# Interface edits in a minibinder against a putative Saccharomonospora transcriptional regulator

The target was a putative transcriptional regulator from Saccharomonospora.

Target sequence: METSQLLKGVLDLAVLAVLRQGDGYGYDVLRRLRQSGLDEVGDASVYGTLRRLYKAGLLTTYVVASEEGPHRKYYGLNDLGRARLTESATTWRGFAATMERLLGEDP

Starting binder sequence: SKKEKLIEKLAKKVYKLMGKVFGKPLSKKDFDIALQFARLRAKKLGKKFDKKAAKKILKKAERFVKFAEKNGPPDDGDYDEILWLILFSD

In silico complex, binder last:
Amino acid sequence: METSQLLKGVLDLAVLAVLRQGDGYGYDVLRRLRQSGLDEVGDASVYGTLRRLYKAGLLTTYVVASEEGPHRKYYGLNDLGRARLTESATTWRGFAATMERLLGEDP
Amino acid sequence: SKKEKLIEKLAKKVYKLMGKVFGKPLSKKDFDIALQFARLRAKKLGKKFDKKAAKKILKKAERFVKFAEKNGPPDDGDYDEILWLILFSD
């Protein structure tokens, strides 16, 4: 199984977790994910994830004008997004615990 | 200048690829925005802005072409956001 396949399921959770720490625009979110150790996260993947979460009603957006470049679109969590983050984190912890058991202790 | 010619060439290529991403003709205003982005990135990179750096930016734009082929075009209002990702992601 390729690392990219595992990342698909984790990326939604990771993006929600980054946004809990503070609002961000797409490039800022990408940068923070990579700084956390998800070095292989791609720019198109982050865009697709933000759009998916926004269309699911989990994010707010607002635009900040830039004097030297195009406008920046910021994303933040709304209440539904915060609830989804809590639920997804719980599911992840249960999944991780199950995988640790299955991969086995090699006594 | 050499640097300005590279900036303009990069902007033209990014603009062309963005037409493929959105699946439609883009405006003159959209080109002016791409040029503005290319100049801003070149300023930030300084001496590191060269043909190799431009090629890396174009690879990022090509990833968005593939994204659009797989998922359909981005929302119309996302042109600026995609440019930020292409021109300023490391």

No binding was measured for this document, and every structure and outcome is a prediction.

## Valine in place of Phe64, alanine in place of Asp80, leucine in place of Glu81

The starting binder served as the first parent sequence. Its Phe64 lay against target Asp43, Ala44 and Tyr47, and its Asp80 against target Pro70. Glu81 touched target Tyr47 and hydrogen-bonded to target Tyr75. Predicted affinity was far lower for the mutant, which could not be placed reliably. Losing the ring or the hydrogen bond may have been responsible.

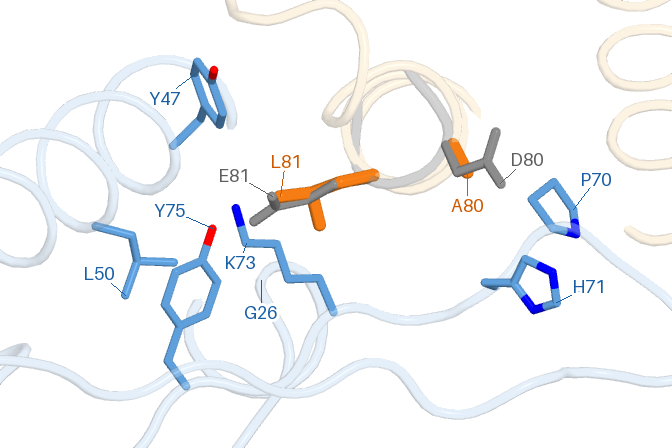
Leucine in place of Glu81 and alanine in place of Asp80, overlaid on the parent pose near target Tyr47, Pro70 and Tyr75, with old side chains gray, new ones orange and target residues blue. These views use one predicted model apiece and draw its polar contacts as dashes; the text counts only contacts that most of the models share.

## Tyrosine in place of Asp75

Asp75, in a binder loop, formed a salt bridge with target Lys55. This edit alone made predicted binding much weaker and left no dependable bound structure. A bulky neutral ring cannot supply the charge pair and may also have fitted the loop poorly.

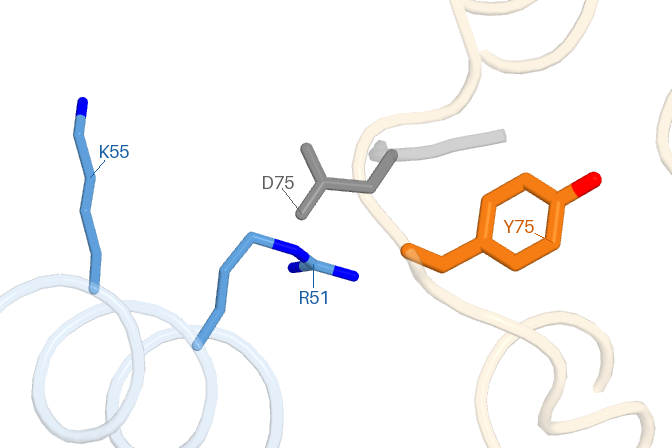
Tyrosine in place of Asp75, beside target Arg51 and Lys55.

## Valine in place of Pro73

In the same loop, the backbone of Pro73 hydrogen-bonded to target Arg51. The modelled interface deteriorated sharply, and the binder's position became uncertain. Valine has the same carbonyl group, so proline's rigidity was probably what held it toward the target.

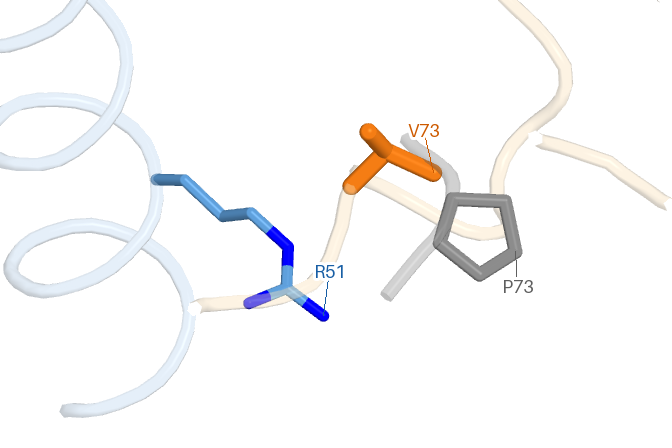
Valine in place of Pro73, near target Arg51.

## Glutamine in place of Arg63, glutamate in place of Asp90

Binder Arg63, on the third helix, formed a salt bridge with target Asp43, and the backbone of terminal Asp90 hydrogen-bonded to target Arg34. Predicted affinity was essentially unchanged, and the parent sequence was retained. Both new residues only grazed those partners, suggesting that neither original interaction was essential.

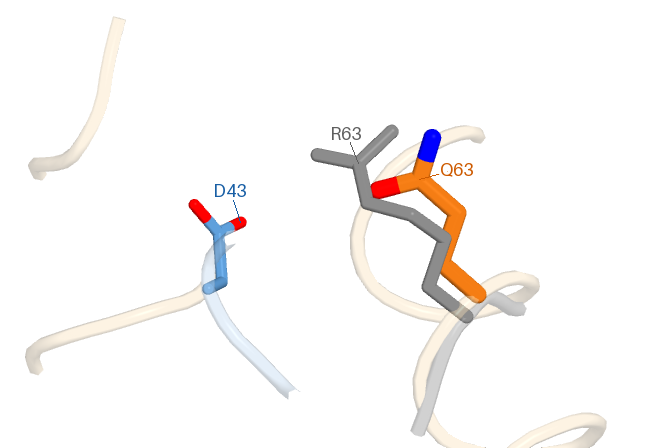
Glutamine in place of Arg63, opposite target Asp43.

## Methionine in place of Phe67, proline in place of Asp75, threonine in place of Ser89

Binder Phe67 covered target Ala44, Tyr47, Gly48 and Arg51, Asp75 paired with target Lys55, and Ser89 touched target Tyr27. The mutant's predicted binding was weaker. Met67 reached only Ala44 and Tyr47, Pro75 lacked the salt bridge, and binder Phe88 lost its backbone hydrogen bond to Tyr27. These losses apparently outweighed gains that included a contact between Thr89 and target Leu30.

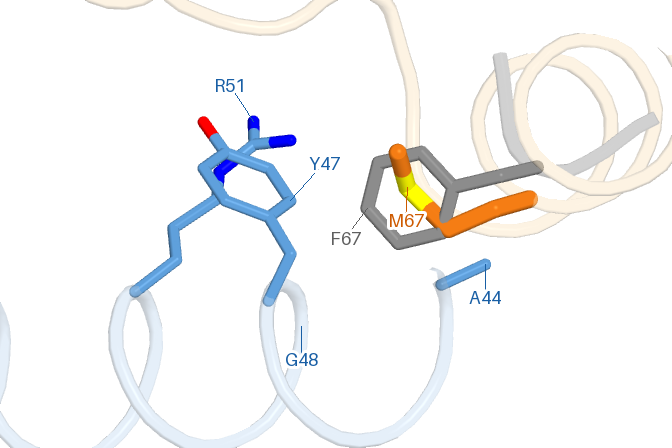
Methionine in place of Phe67, with target Ala44, Tyr47, Gly48 and Arg51.

## Alanine in place of Leu40, glutamine in place of Asp90

Leu40, on the binder's second helix, rested against target Glu68, while the Asp90 backbone bonded to target Arg34. Predicted affinity was much lower, and no credible complex emerged. Since Asp90 had tolerated glutamate, either the shortened Leu40 side chain or the lost negative charge could explain this.

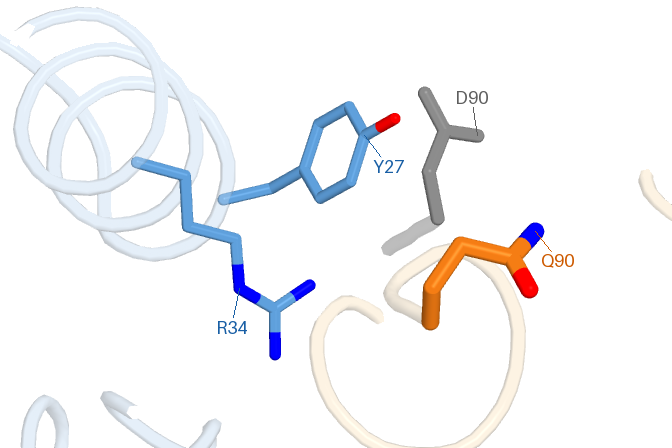
Glutamine in place of Asp90, near target Tyr27 and Arg34.

## Histidine in place of Leu40, valine in place of Asp78

Binder Leu40 contacted target Glu68, and loop residue Asp78 made a hydrogen bond to target Tyr47 and a salt bridge to target Lys73. The modelled interface deteriorated severely, leaving the new contacts unresolved. Valine can make neither polar interaction, a plausible cause, although the histidine may have contributed.

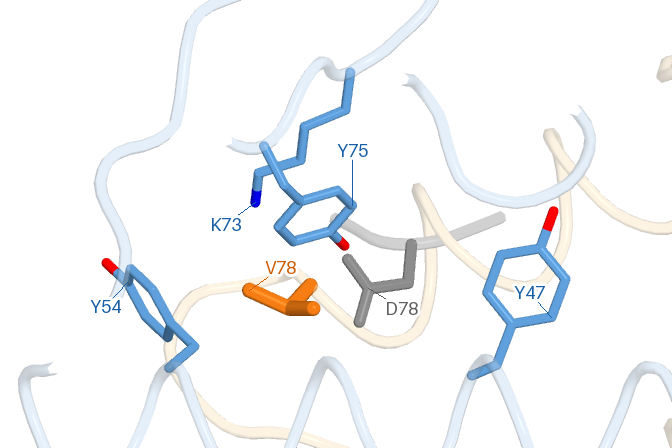
Valine in place of Asp78, with target Tyr47, Tyr54, Lys73 and Tyr75.

## Tyrosine in place of Phe64, methionine in place of Ser89

Binder Phe64 sat against target Asp43, Ala44 and Tyr47, and Ser89 against target Tyr27. Far weaker predicted binding followed, without a trustworthy placement. The added hydroxyl may have been costly to bury, or the longer methionine hard to accommodate.

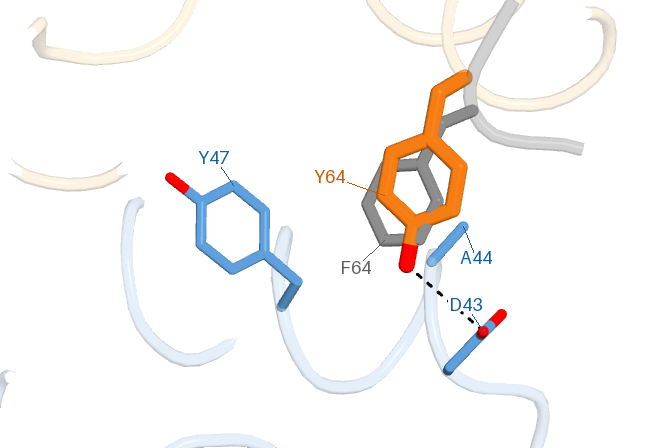
Tyrosine in place of Phe64, beside target Asp43, Ala44 and Tyr47.

## Glutamate in place of Asp75, asparagine in place of Asp80, glutamine in place of Glu81

Binder Asp75 paired with target Lys55, Asp80 touched target Pro70, and Glu81 engaged target Tyr47 and Tyr75. Although the edits were conservative, predicted affinity was far lower and the bound arrangement was unclear. The interface may have depended on the exact reach of Asp75 or on the charges removed.

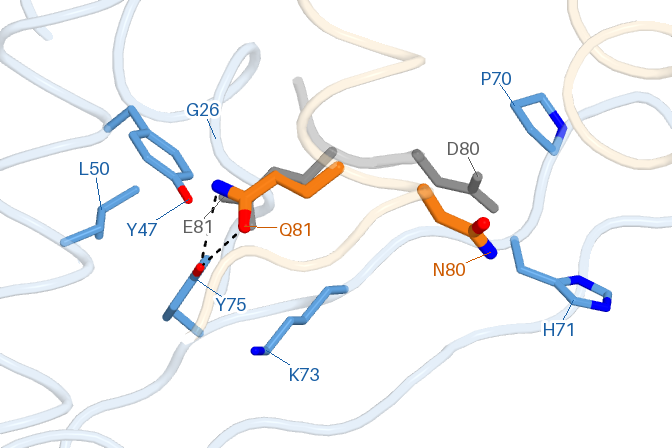
Glutamine in place of Glu81 and asparagine in place of Asp80, near target Tyr47, Pro70 and Tyr75.

## Glutamine in place of Arg63, arginine in place of Ile82

Binder Arg63 paired with target Asp43, and Ile82, on the fourth helix, pressed against target Tyr47. Predicted binding was much weaker, with no reliable docking. Gln63 had been tolerated earlier, so the likelier cause was a long, charged arginine at a hydrophobic contact.

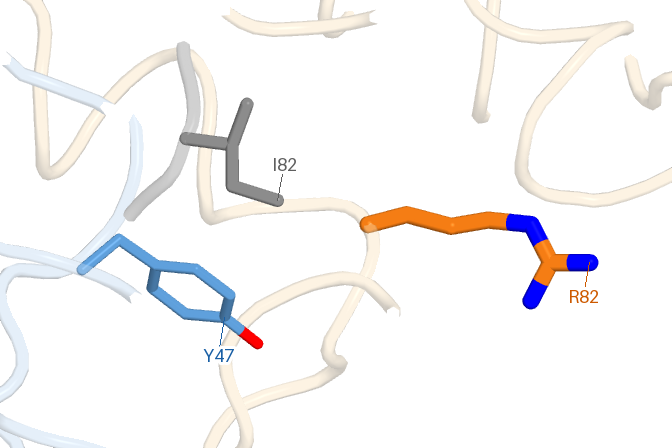
Arginine in place of Ile82, overlaid on the parent pose beside target Tyr47.

## Phenylalanine in place of Tyr15, threonine in place of Ile33, asparagine in place of Asp80

Tyr15, on the binder's first helix, had no consistent target contact, whereas Ile33 and Asp80 both touched target Pro70. Predicted affinity was higher, and this mutant became the parent sequence. Neither Phe15 nor Thr33 held a persistent contact, and Asn80 only brushed target Pro70 and His71, so the contacts did not explain the gain.

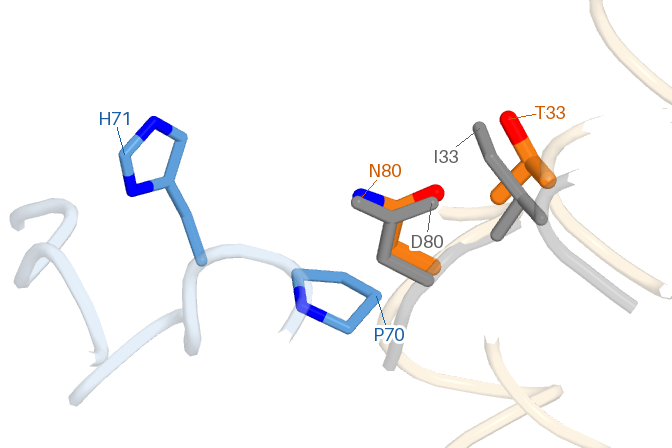
Asparagine in place of Asp80 and threonine in place of Ile33, near target Pro70 and His71.

## Methionine in place of Phe67, tyrosine in place of Leu85

In the new parent sequence, Phe67 covered target Ala44, Tyr47 and Gly48, and Leu85 met target Gly26, Tyr27 and Asp43. The modelled interface deteriorated. Tyr85 hydrogen-bonded to the Gly26 backbone and other bonds appeared, but Met67 merely skimmed Ala44, and binder Pro74 and Asp75 lost interactions with Tyr47. Both mutants carrying Met67 thus covered less of the target helix, though neither isolated that edit.

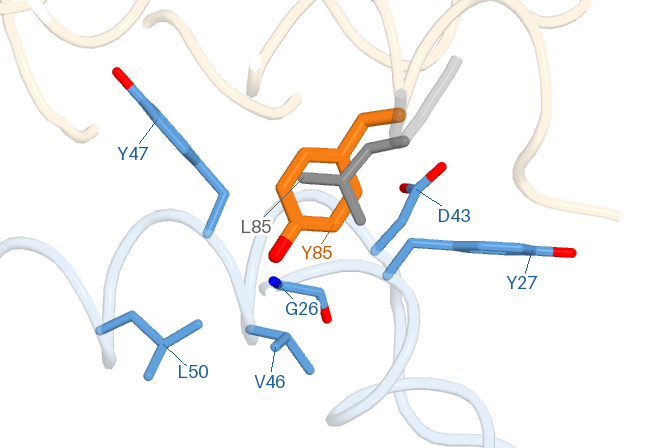
Tyrosine in place of Leu85, among target Gly26, Tyr27, Asp43 and Tyr47.

## Valine in place of Phe37

Phe37, on the binder's second helix, leaned on target Pro70. Predicted binding was stronger, and the edit was carried forward. Val37 kept that contact, binder Asn80 closed onto Pro70, Gln36 shifted to target Gly69, and binder Lys43 gained a salt bridge with target Glu68. The smaller side chain probably let this target loop settle closer.

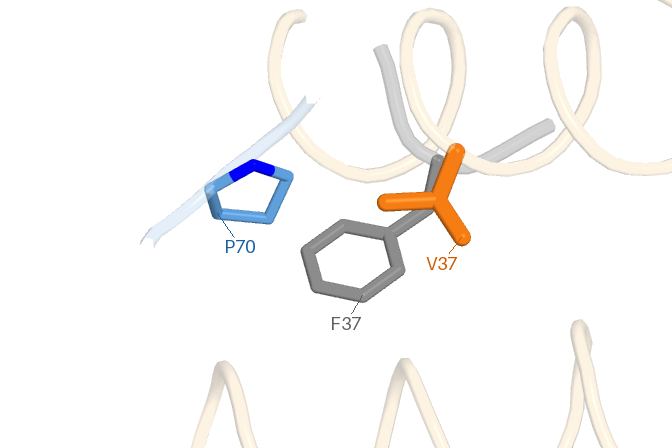
Valine in place of Phe37, beside target Pro70.

## Arginine in place of Lys43, glutamine in place of Ile82

Binder Lys43 paired with target Glu68, and Ile82 contacted target Tyr47. The mutant had far lower predicted affinity and no well-defined bound position. Arginine preserved the charge, so a polar residue replacing Ile82 was again the likelier, though unproven, cause.

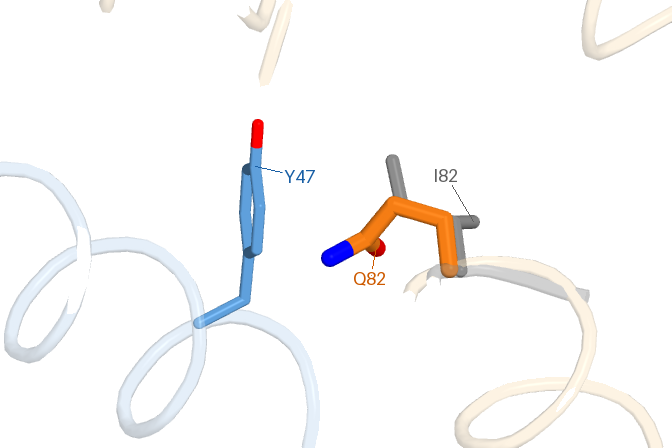
Glutamine in place of Ile82, next to target Tyr47.

## Arginine in place of Gln36, leucine in place of Glu81, isoleucine in place of Ser89

Binder Gln36 touched target Gly69, Glu81 engaged target Tyr47 and Tyr75, and Ser89 met target Tyr27. The modelled interface deteriorated greatly, and new contacts could not be assigned. As in the first mutant, leucine could not accept a hydrogen bond from Tyr75, but the other edits may also have mattered.

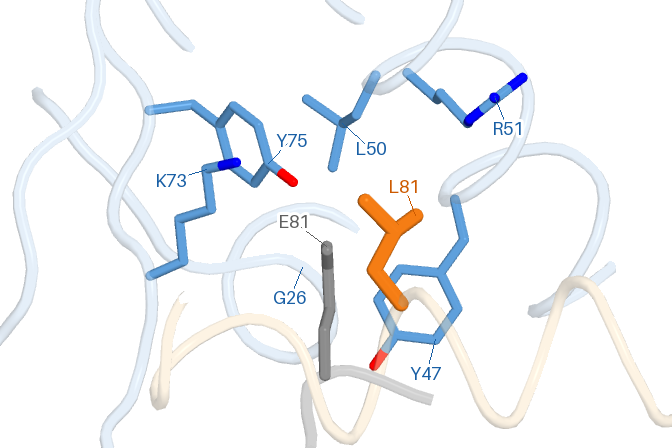
Leucine in place of Glu81, near target Tyr47, Lys73 and Tyr75.

## Arginine in place of Lys60, phenylalanine in place of Leu87

Binder Lys60 scarcely reached target Asp43, and Leu87 had no regular target partner. The modelled interface improved, and both edits entered the parent sequence. The new residues were equally peripheral, and binder Ser89 lost contact with target Tyr27, leaving the gain unexplained by contacts.

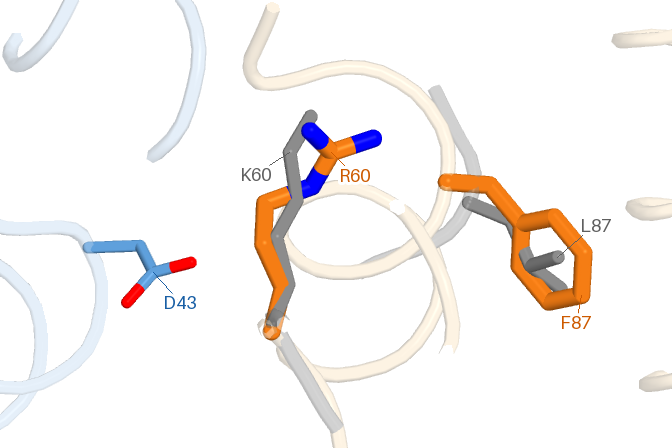
Arginine in place of Lys60 and phenylalanine in place of Leu87, with target Asp43.

## Lysine in place of Pro74, glutamine in place of Asp75, aspartate in place of Glu81

All three original binder residues contacted target Tyr47; Asp75 also paired with target Lys55, and Glu81 bonded to target Tyr75. Predicted binding was much weaker. Lys74 still touched Tyr47, but Gln75 traded its polar interactions for contact with target Arg51. Asp81 kept the Tyr75 bond and paired with target Lys73, but left Tyr47. The new salt bridge apparently did not offset these losses.

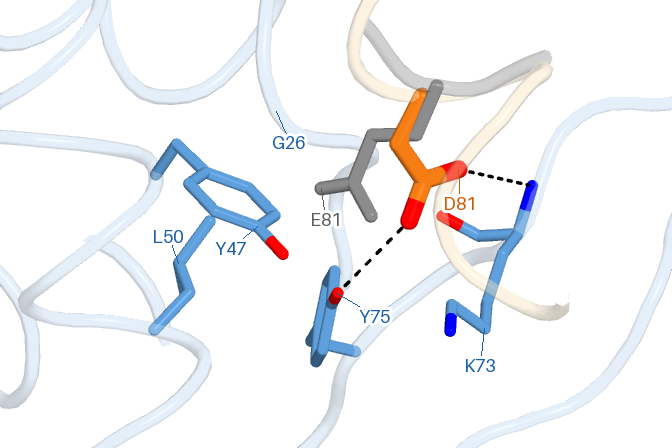
Aspartate in place of Glu81, with target Tyr47, Lys73 and Tyr75.

## The resulting binder and what the predictions favored

The best design carried Phe15, Thr33, Val37, Arg60, Asn80 and Phe87. Its interface was modelled with confidence, and its predicted affinity was far higher than the starting binder's.

Final binder sequence: SKKEKLIEKLAKKVFKLMGKVFGKPLSKKDFDTALQVARLRAKKLGKKFDKKAAKKILKRAERFVKFAEKNGPPDDGDYNEILWLIFFSD

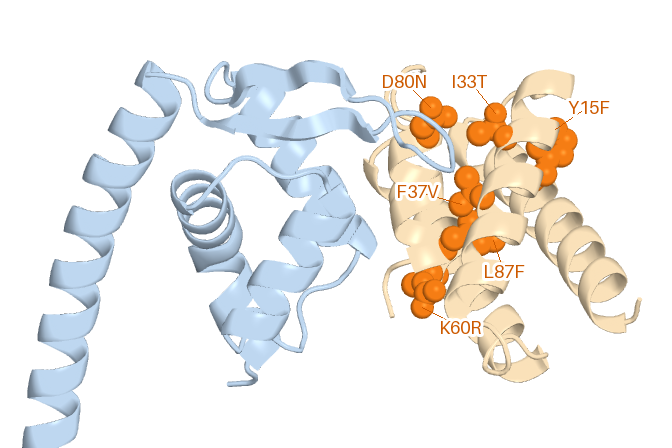
The final complex, with the target pale blue, the binder pale orange and side chains that differ from the start as orange spheres.

The predictions favored a binder that surrounded target Tyr47 with hydrophobic and acidic side chains. Binder Phe64, Phe67 and Ile82 supplied the packing, and Leu85 and Phe88 extended it to target Tyr27. Binder Asp75, Asp78 and Glu81 engaged target Lys55, Lys73 and Tyr75, respectively, while Pro73 probably shaped the binder loop. Single edits supported keeping Pro73 and Asp75; the evidence for the others came from combined edits or contacts alone.

Beside target Pro70, the models preferred compact valine to phenylalanine at binder position 37, the only gain traced to one edit. They tolerated glutamine at binder position 63 with glutamate at 90. They disfavored mutants that replaced Phe64 or Phe67, put a polar side chain at binder position 82, or altered the charge or length of the three acids around target Tyr47.